Client: My target is a DUF1722 domain-containing protein from Bacillaceae. The site mixes lysines and arginines with aromatic rings, so a binder must cover greasy surface without burying charges unpaired. How does a 93-residue minibinder manage that?

Target: MSTKRIRTLTEKLWARNKYTVMAKGYEHYKNVSTALKNAESNEQLLGVYTLLKDTLKLPYTRKGMRTTLEHMWGYFKKFATSEEKELFIMKRNALDDTEILTDQDIENIRSYLSELLATYYSDYLKKSHFLHPKEKWNEVYDRKQLKVITEVDYL

Starting binder: DDEEYEDLIEYYDNRILNELLDARDWAAAERMLGGNSELAAEIRALAEAGEAGMDPREYRAQYERTERKMQRALARVALREQRQGRVIIVFLI

In silico complex, binder last:
Amino acid sequence: MSTKRIRTLTEKLWARNKYTVMAKGYEHYKNVSTALKNAESNEQLLGVYTLLKDTLKLPYTRKGMRTTLEHMWGYFKKFATSEEKELFIMKRNALDDTEILTDQDIENIRSYLSELLATYYSDYLKKSHFLHPKEKWNEVYDRKQLKVITEVDYL
Amino acid sequence: DDEEYEDLIEYYDNRILNELLDARDWAAAERMLGGNSELAAEIRALAEAGEAGMDPREYRAQYERTERKMQRALARVALREQRQGRVIIVFLI
Repeated sequence: MSTKRIRTLTEKLWARNKYTVMAKGYEHYKNVSTALKNAESNEQLLGVYTLLKDTLKLPYTRKGMRTTLEHMWGYFKKFATSEEKELFIMKRNALDDTEILTDQDIENIRSYLSELLATYYSDYLKKSHFLHPKEKWNEVYDRKQLKVITEVDYL
Repeated sequence: DDEEYEDLIEYYDNRILNELLDARDWAAAERMLGGNSELAAEIRALAEAGEAGMDPREYRAQYERTERKMQRALARVALREQRQGRVIIVFLI
């Protein structure tokens, strides 16, 4: 595949997965983001794909989830009601108080953000794998065609 | 070509407009938008309307119009840089 085309698809993969990566740790978000920013060749872009794939295997962290909640709130903060803001603060504080992050804790945050997305539509956030964890992480649109991106696409 | 342009528009992060509104650096906004001074002024007016307490429904309608113009402007900048052999400017915020 041409470098231009595979770069665009790799950028779409990043956009889809960046909040899942952030939820695993902001340092991981920075690492992948920097690697993509510096990549120019198909070989370097394959390196970004591999780094992303490996990073997605890491566990969620309390600190990463807090950061992700705050960043995703940024899509809604200009429109949100006082009641919605109070609920955001409560969920953020609950993360600060938890010692052990459970799957239920993660799902509670997902459900809250999904309700906000249903009210305050965002095309960008709707594509986020963080909100759709059962979908394939490596599936993106190439124009109007849904494509699964694999290592062979970088050759 | 129209399909590639529309594809890029859908991938520009609408959080970018919120960051421009919060930063209030209109010269930087103009540069990001490819020198589009009219759109930078529109973003400034939107920030001022929010501070002035514009009706929430009216504010949201104006915000959505401004966001669409911003996404289109960013897509044009990205396509121009791509034709010049530069990397596509991306959703890295």

Consultant: We can compare each candidate with the running best, on which it is built. All structures and binding outcomes here are computational estimates, and none has been measured.

Client: Is Y11L with V87N beneficial, detrimental or neutral?

Consultant: Strongly beneficial, as predicted, so both replacements carry forward. In binder helix 1, Tyr11 lies against target Lys12 and Ala15, whereas Leu11 meets Glu11 and Lys12. Binder loop residue Asn87 keeps valine's contact with target Arg7 and adds hydrogen bonds to it and the Ala39 backbone. Better fit and polar pairing may both contribute, but their shares can't be separated.

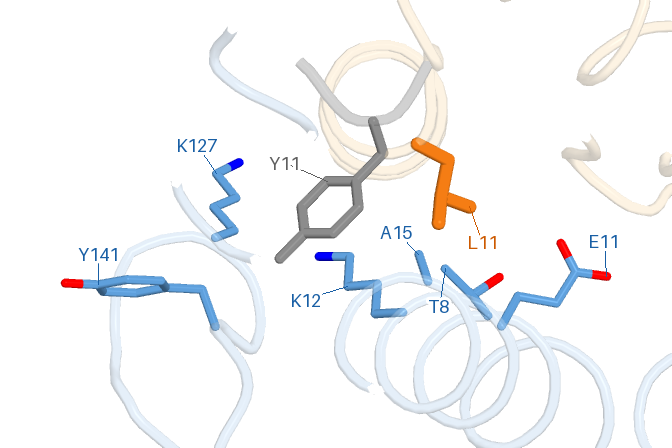
Y11L near target Glu11, Lys12 and Ala15, with the old side chain gray, the new one orange and target residues blue. Each close-up shows one of several predicted models, with close polar atoms joined by dashes; only those that persist from model to model count as bonds in the text.

Client: Is N14P likely to gain or lose affinity?

Consultant: A gain is predicted, making this the running best. At the start of binder helix 2, proline gives up asparagine's hydrogen bond to target Ser122, keeps contact with Tyr75 and adds Tyr124. Its rigid ring probably suits both those aromatics and a helix's first turn.

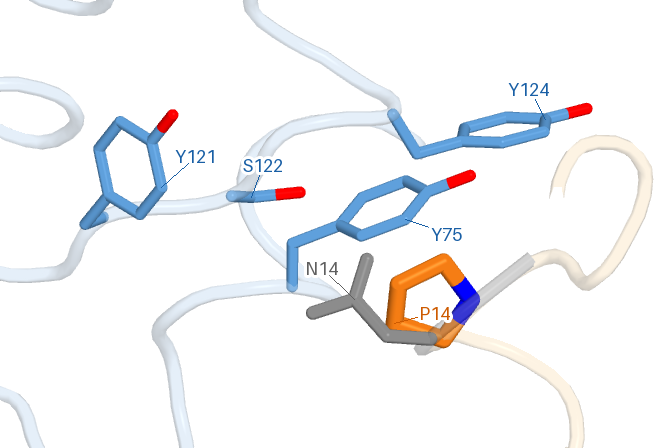
N14P with target Tyr75, Ser122 and Tyr124.

Client: Does F91D improve affinity?

Consultant: Yes, predicted affinity improves, and the replacement stays. In the running best, Phe91 of helix 6 has no stable partner, and aspartate only grazes target Ser33. Binder Asn87 and Ile93 even lose hydrogen bonds, so the contacts don't explain the gain.

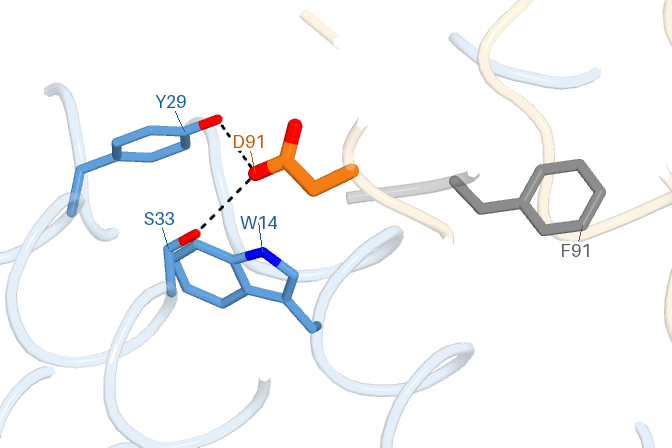
F91D with target Trp14, Tyr29 and Ser33.

Client: How would you label Y63R?

Consultant: Detrimental in the prediction, so Tyr63 stays. Either side chain rests on target Phe79 from binder helix 5. An aromatic ring may fit there better than a flexible, positively charged chain.

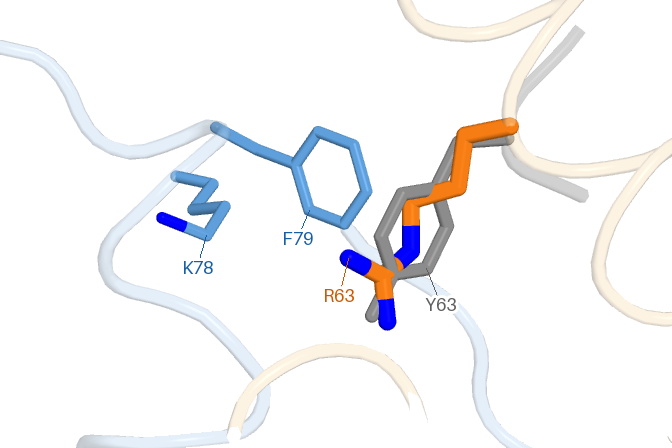
Y63R with target Lys78 and Phe79.

Client: Would D7S with D91N gain or lose affinity?

Consultant: A large loss is expected, and neither is kept. Binder Asp7, in helix 1, forms a salt bridge with target Lys12 and a hydrogen bond to the Arg143 backbone; serine offers only a hydrogen bond to Lys12. Binder Asn91 loses a marginal contact with target Ser33. The missing bridge is a plausible cause, though it isn't isolated.

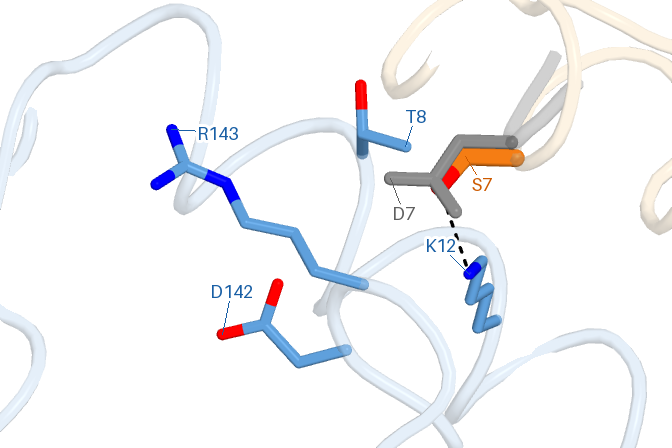
D7S with target Lys12, Asp142 and Arg143.

Client: Does N18D strengthen binding?

Consultant: No, computed affinity drops, so Asn18 remains in binder helix 2. Aspartate gains a salt bridge to target Lys78 but cannot donate asparagine's hydrogen bond to the Gly74 backbone. Binder Asp22 also loses its bridge to that lysine, suggesting the two acids compete.

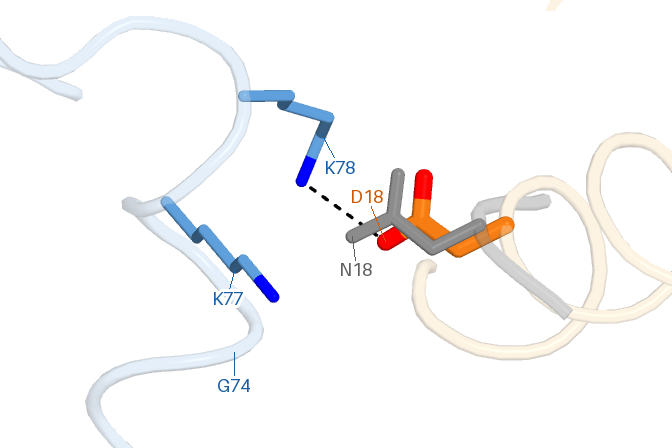
N18D with target Gly74, Lys77 and Lys78.

Client: Is D22N helpful, harmful or neutral?

Consultant: Very harmful to predicted binding, and it is discarded. From binder helix 2, Asp22 pairs with both target Lys77 and Lys78, while asparagine merely brushes Lys78. The side chains are similar in size, which points to charge as the requirement.

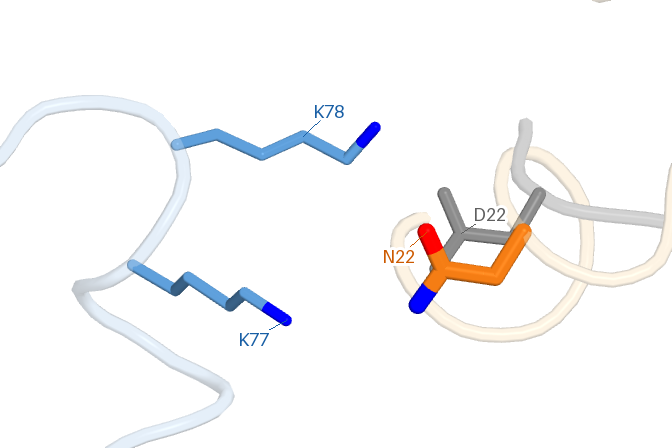
D22N with target Lys77 and Lys78.

Client: Should Y12V with Q82R gain or lose affinity?

Consultant: It is predicted to gain, and both join the running best. In binder helix 5, Gln82 leans on target Lys4, whereas Arg82 forms a salt bridge with target Glu11. Binder loop position 12 skims target Tyr124 either way. The new charge pair is the likelier explanation, but the replacements come together.

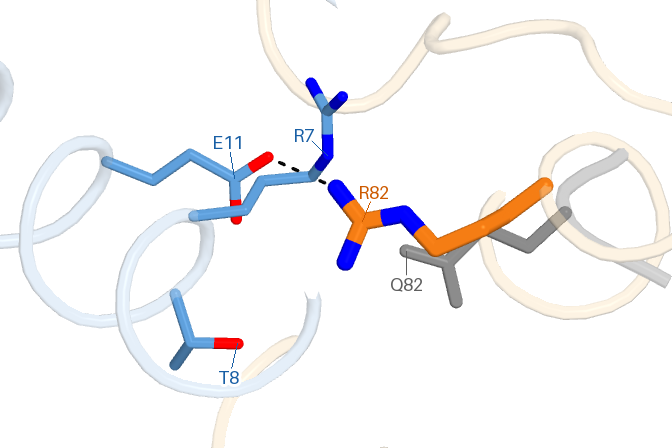
Q82R with target Arg7, Thr8 and Glu11, the old binder overlaid on the new pose.

Client: Does D7E with R60M improve affinity?

Consultant: No, modelled affinity is steady, and the running best stands. Binder Glu7 keeps the bridge to target Lys12 and adds others to Arg5 and Arg143, though it approaches the like-charged Asp142. In binder helix 5, Met60 retains target Phe79 but loses arginine's contact with Tyr120 and hydrogen bond to the Thr119 backbone. Gains and losses may cancel.

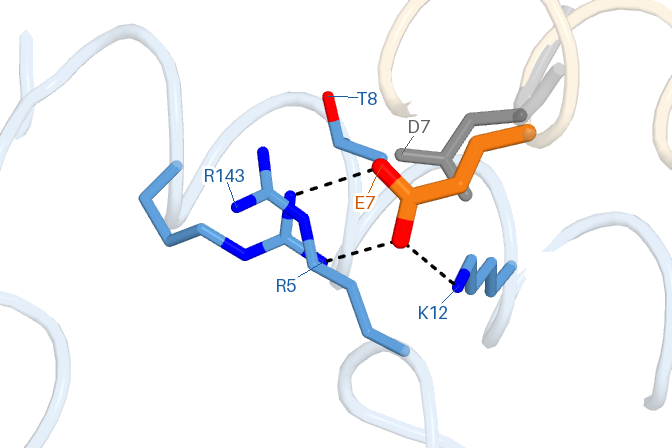
D7E with target Arg5, Lys12 and Arg143.

Client: Which label fits R15H with Y63E?

Consultant: Strongly detrimental, by prediction, so both are dropped. In binder helix 2, Arg15 hydrogen-bonds to the target His71 backbone and lies along Gly74 and Tyr75; the shorter histidine keeps only Tyr75. Binder Glu63 retains tyrosine's neighbours and gains a bridge to target Lys78, while binder Asp22 loses its own. Lost reach and competing acids could both matter.

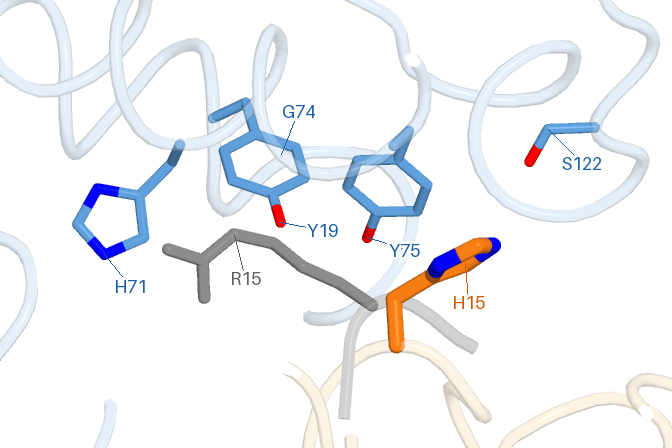
R15H with target His71, Gly74 and Tyr75.

Client: Is V90R likely to gain or lose?

Consultant: Likely neither; predicted affinity holds, and Val90 stays. From binder helix 6, valine touches target Ser33, Leu36 and Lys37. Arginine bridges to target Glu11 and hydrogen-bonds to the Leu36 and Ala39 backbones, but sits near Arg7, where repulsion may offset those gains.

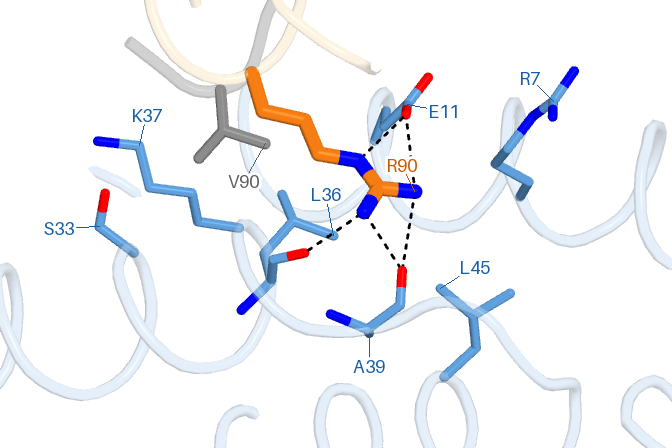
V90R with target Arg7, Glu11, Leu36 and Ala39.

Client: Does I89N improve binding?

Consultant: No, predicted affinity falls, so binder helix 6 keeps Ile89. Isoleucine hardly reaches target Glu11, while asparagine hydrogen-bonds to Ser33 and touches Lys37. However, binder Val90 loses its packing, which may outweigh the new polar contacts.

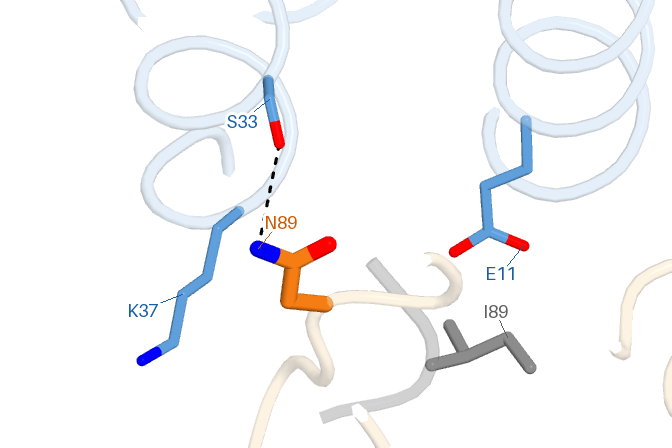
I89N with target Glu11, Ser33 and Lys37.

Client: Is R15K with D91N beneficial, detrimental or neutral?

Consultant: Neutral as computed, and neither carries forward. Like arginine, binder Lys15 reaches the target His71 backbone, Gly74 and Tyr75, and it adds a hydrogen bond to Tyr19. Binder Asp91, which now bridges to target Lys37, gives way to an asparagine that hydrogen-bonds there. Both seem to preserve the main contacts.

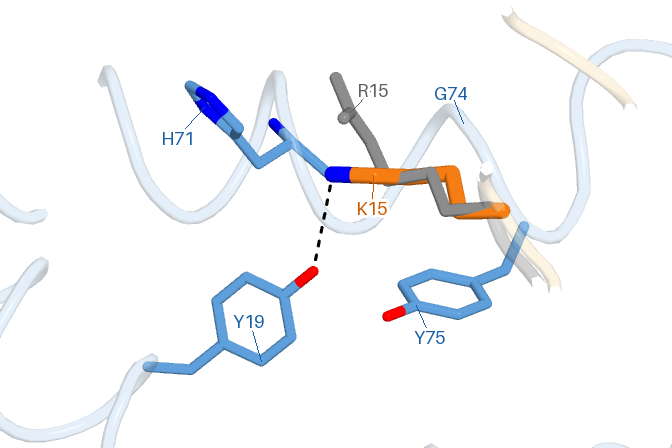
R15K with target Tyr19, His71, Gly74 and Tyr75.

Client: Would E3Q gain or lose affinity?

Consultant: Neither is expected, so Glu3 remains in binder helix 1. Its salt bridge to target Arg143 disappears, and glutamine finds no lasting partner. A bridge so near the chain's end may be too mobile to contribute much.

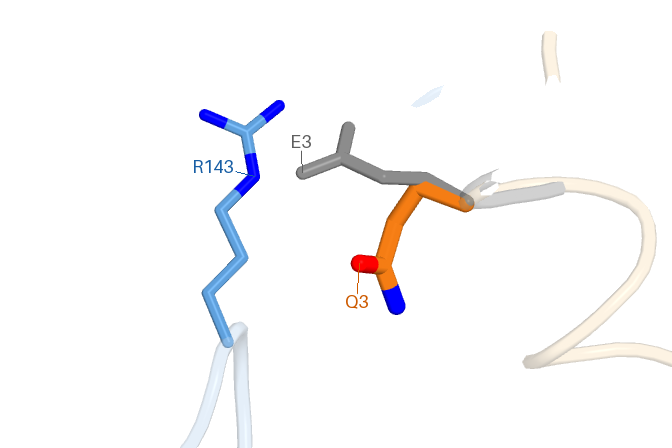
E3Q with target Arg143.

Client: Does E4W raise affinity?

Consultant: No, predicted affinity is about level, and the running best is unchanged. In binder helix 1, tryptophan keeps glutamate's contact with target Lys4 but loses the salt bridge. The broad ring may compensate, or the bridge may matter little.

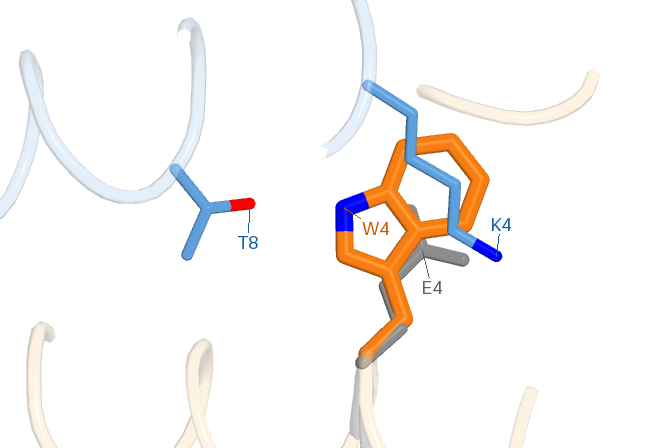
E4W with target Lys4 and Thr8.

Client: How would you label D13W with N18M?

Consultant: Detrimental to modelled binding, so neither stays. Binder loop residue Asp13 bridges to target Lys18 and hydrogen-bonds to Tyr75; tryptophan trades these for packing and a hydrogen bond with Tyr19. Binder Met18 lies against target Tyr75, Lys77 and Lys78 but loses asparagine's current hydrogen bond to Lys78. Added bulk apparently fails to repay the polar losses, though either replacement could be responsible.

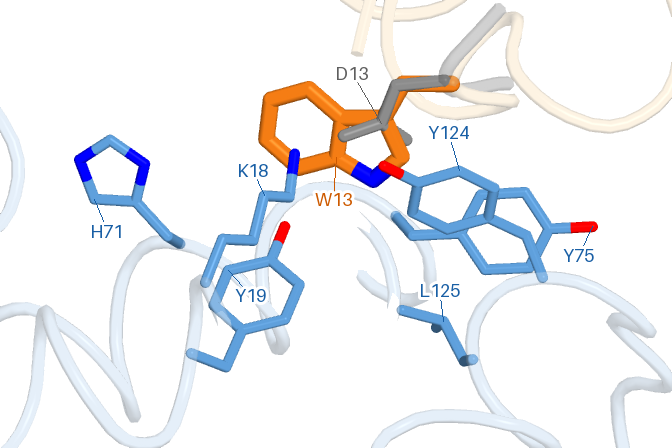
D13W with target Lys18, Tyr19, Tyr75 and Tyr124.

Client: Is R82I with I93V likely to gain or lose affinity?

Consultant: A large loss is predicted, and both are set aside. Binder Ile82 cannot keep arginine's bridge to target Glu11 and only grazes Lys4. The binder's terminal Ile93 nestles against target Glu11, Trp14 and Ala15, with its backbone hydrogen-bonded to Lys18; valine holds no stable contact. Either loss could contribute.

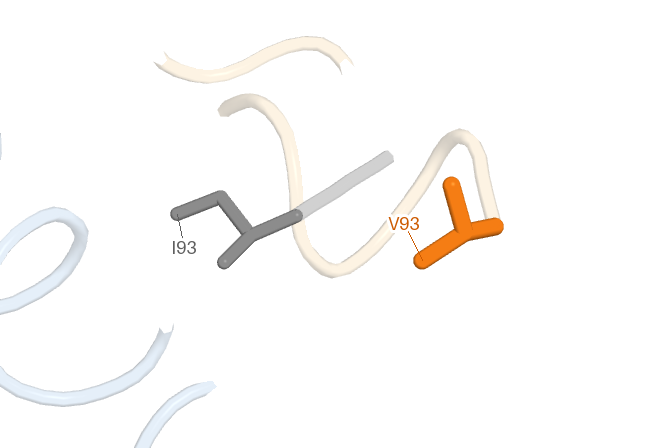
I93V, with the old binder overlaid on the new pose and no target residue near enough to draw.

Client: Which candidate is best overall?

Consultant: The one carrying Y11L, Y12V, N14P, Q82R, V87N and F91D. It is predicted to bind far better than the start, with a confidently modelled interface.

Its sequence: DDEEYEDLIELVDPRILNELLDARDWAAAERMLGGNSELAAEIRALAEAGEAGMDPREYRAQYERTERKMQRALARVALRERRQGRNIIVDLI

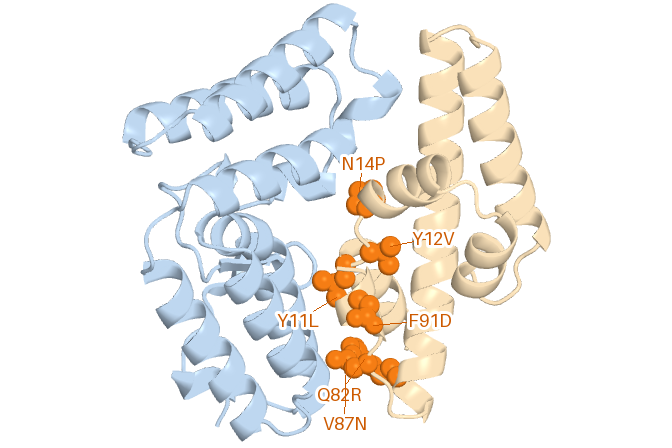
The final complex, with the target pale blue, the binder pale orange and side chains differing from the start as orange spheres.

Client: What does this target want from a binder?

Consultant: The predictions favor well-placed acids facing its lysines. The clearest is binder Asp22, pairing with target Lys77 and Lys78. Paired replacements also suggest an acid at binder position 7 for target Lys12, and at 13 for target Lys18.

Around the target's aromatics, they favor binder Pro14, Tyr63 and a long basic side chain at 15. Near target Glu11, they favor binder Leu11, Arg82 and Ile93, although none is isolated. Binder position 91 fares better as aspartate than phenylalanine, for unclear reasons.

They disfavor neutralizing binder Asp22, adding acids that may compete with it, or disturbing binder Val90's packing through a polar residue at 89. A new salt bridge or hydrogen bond has to be weighed against the contacts it displaces.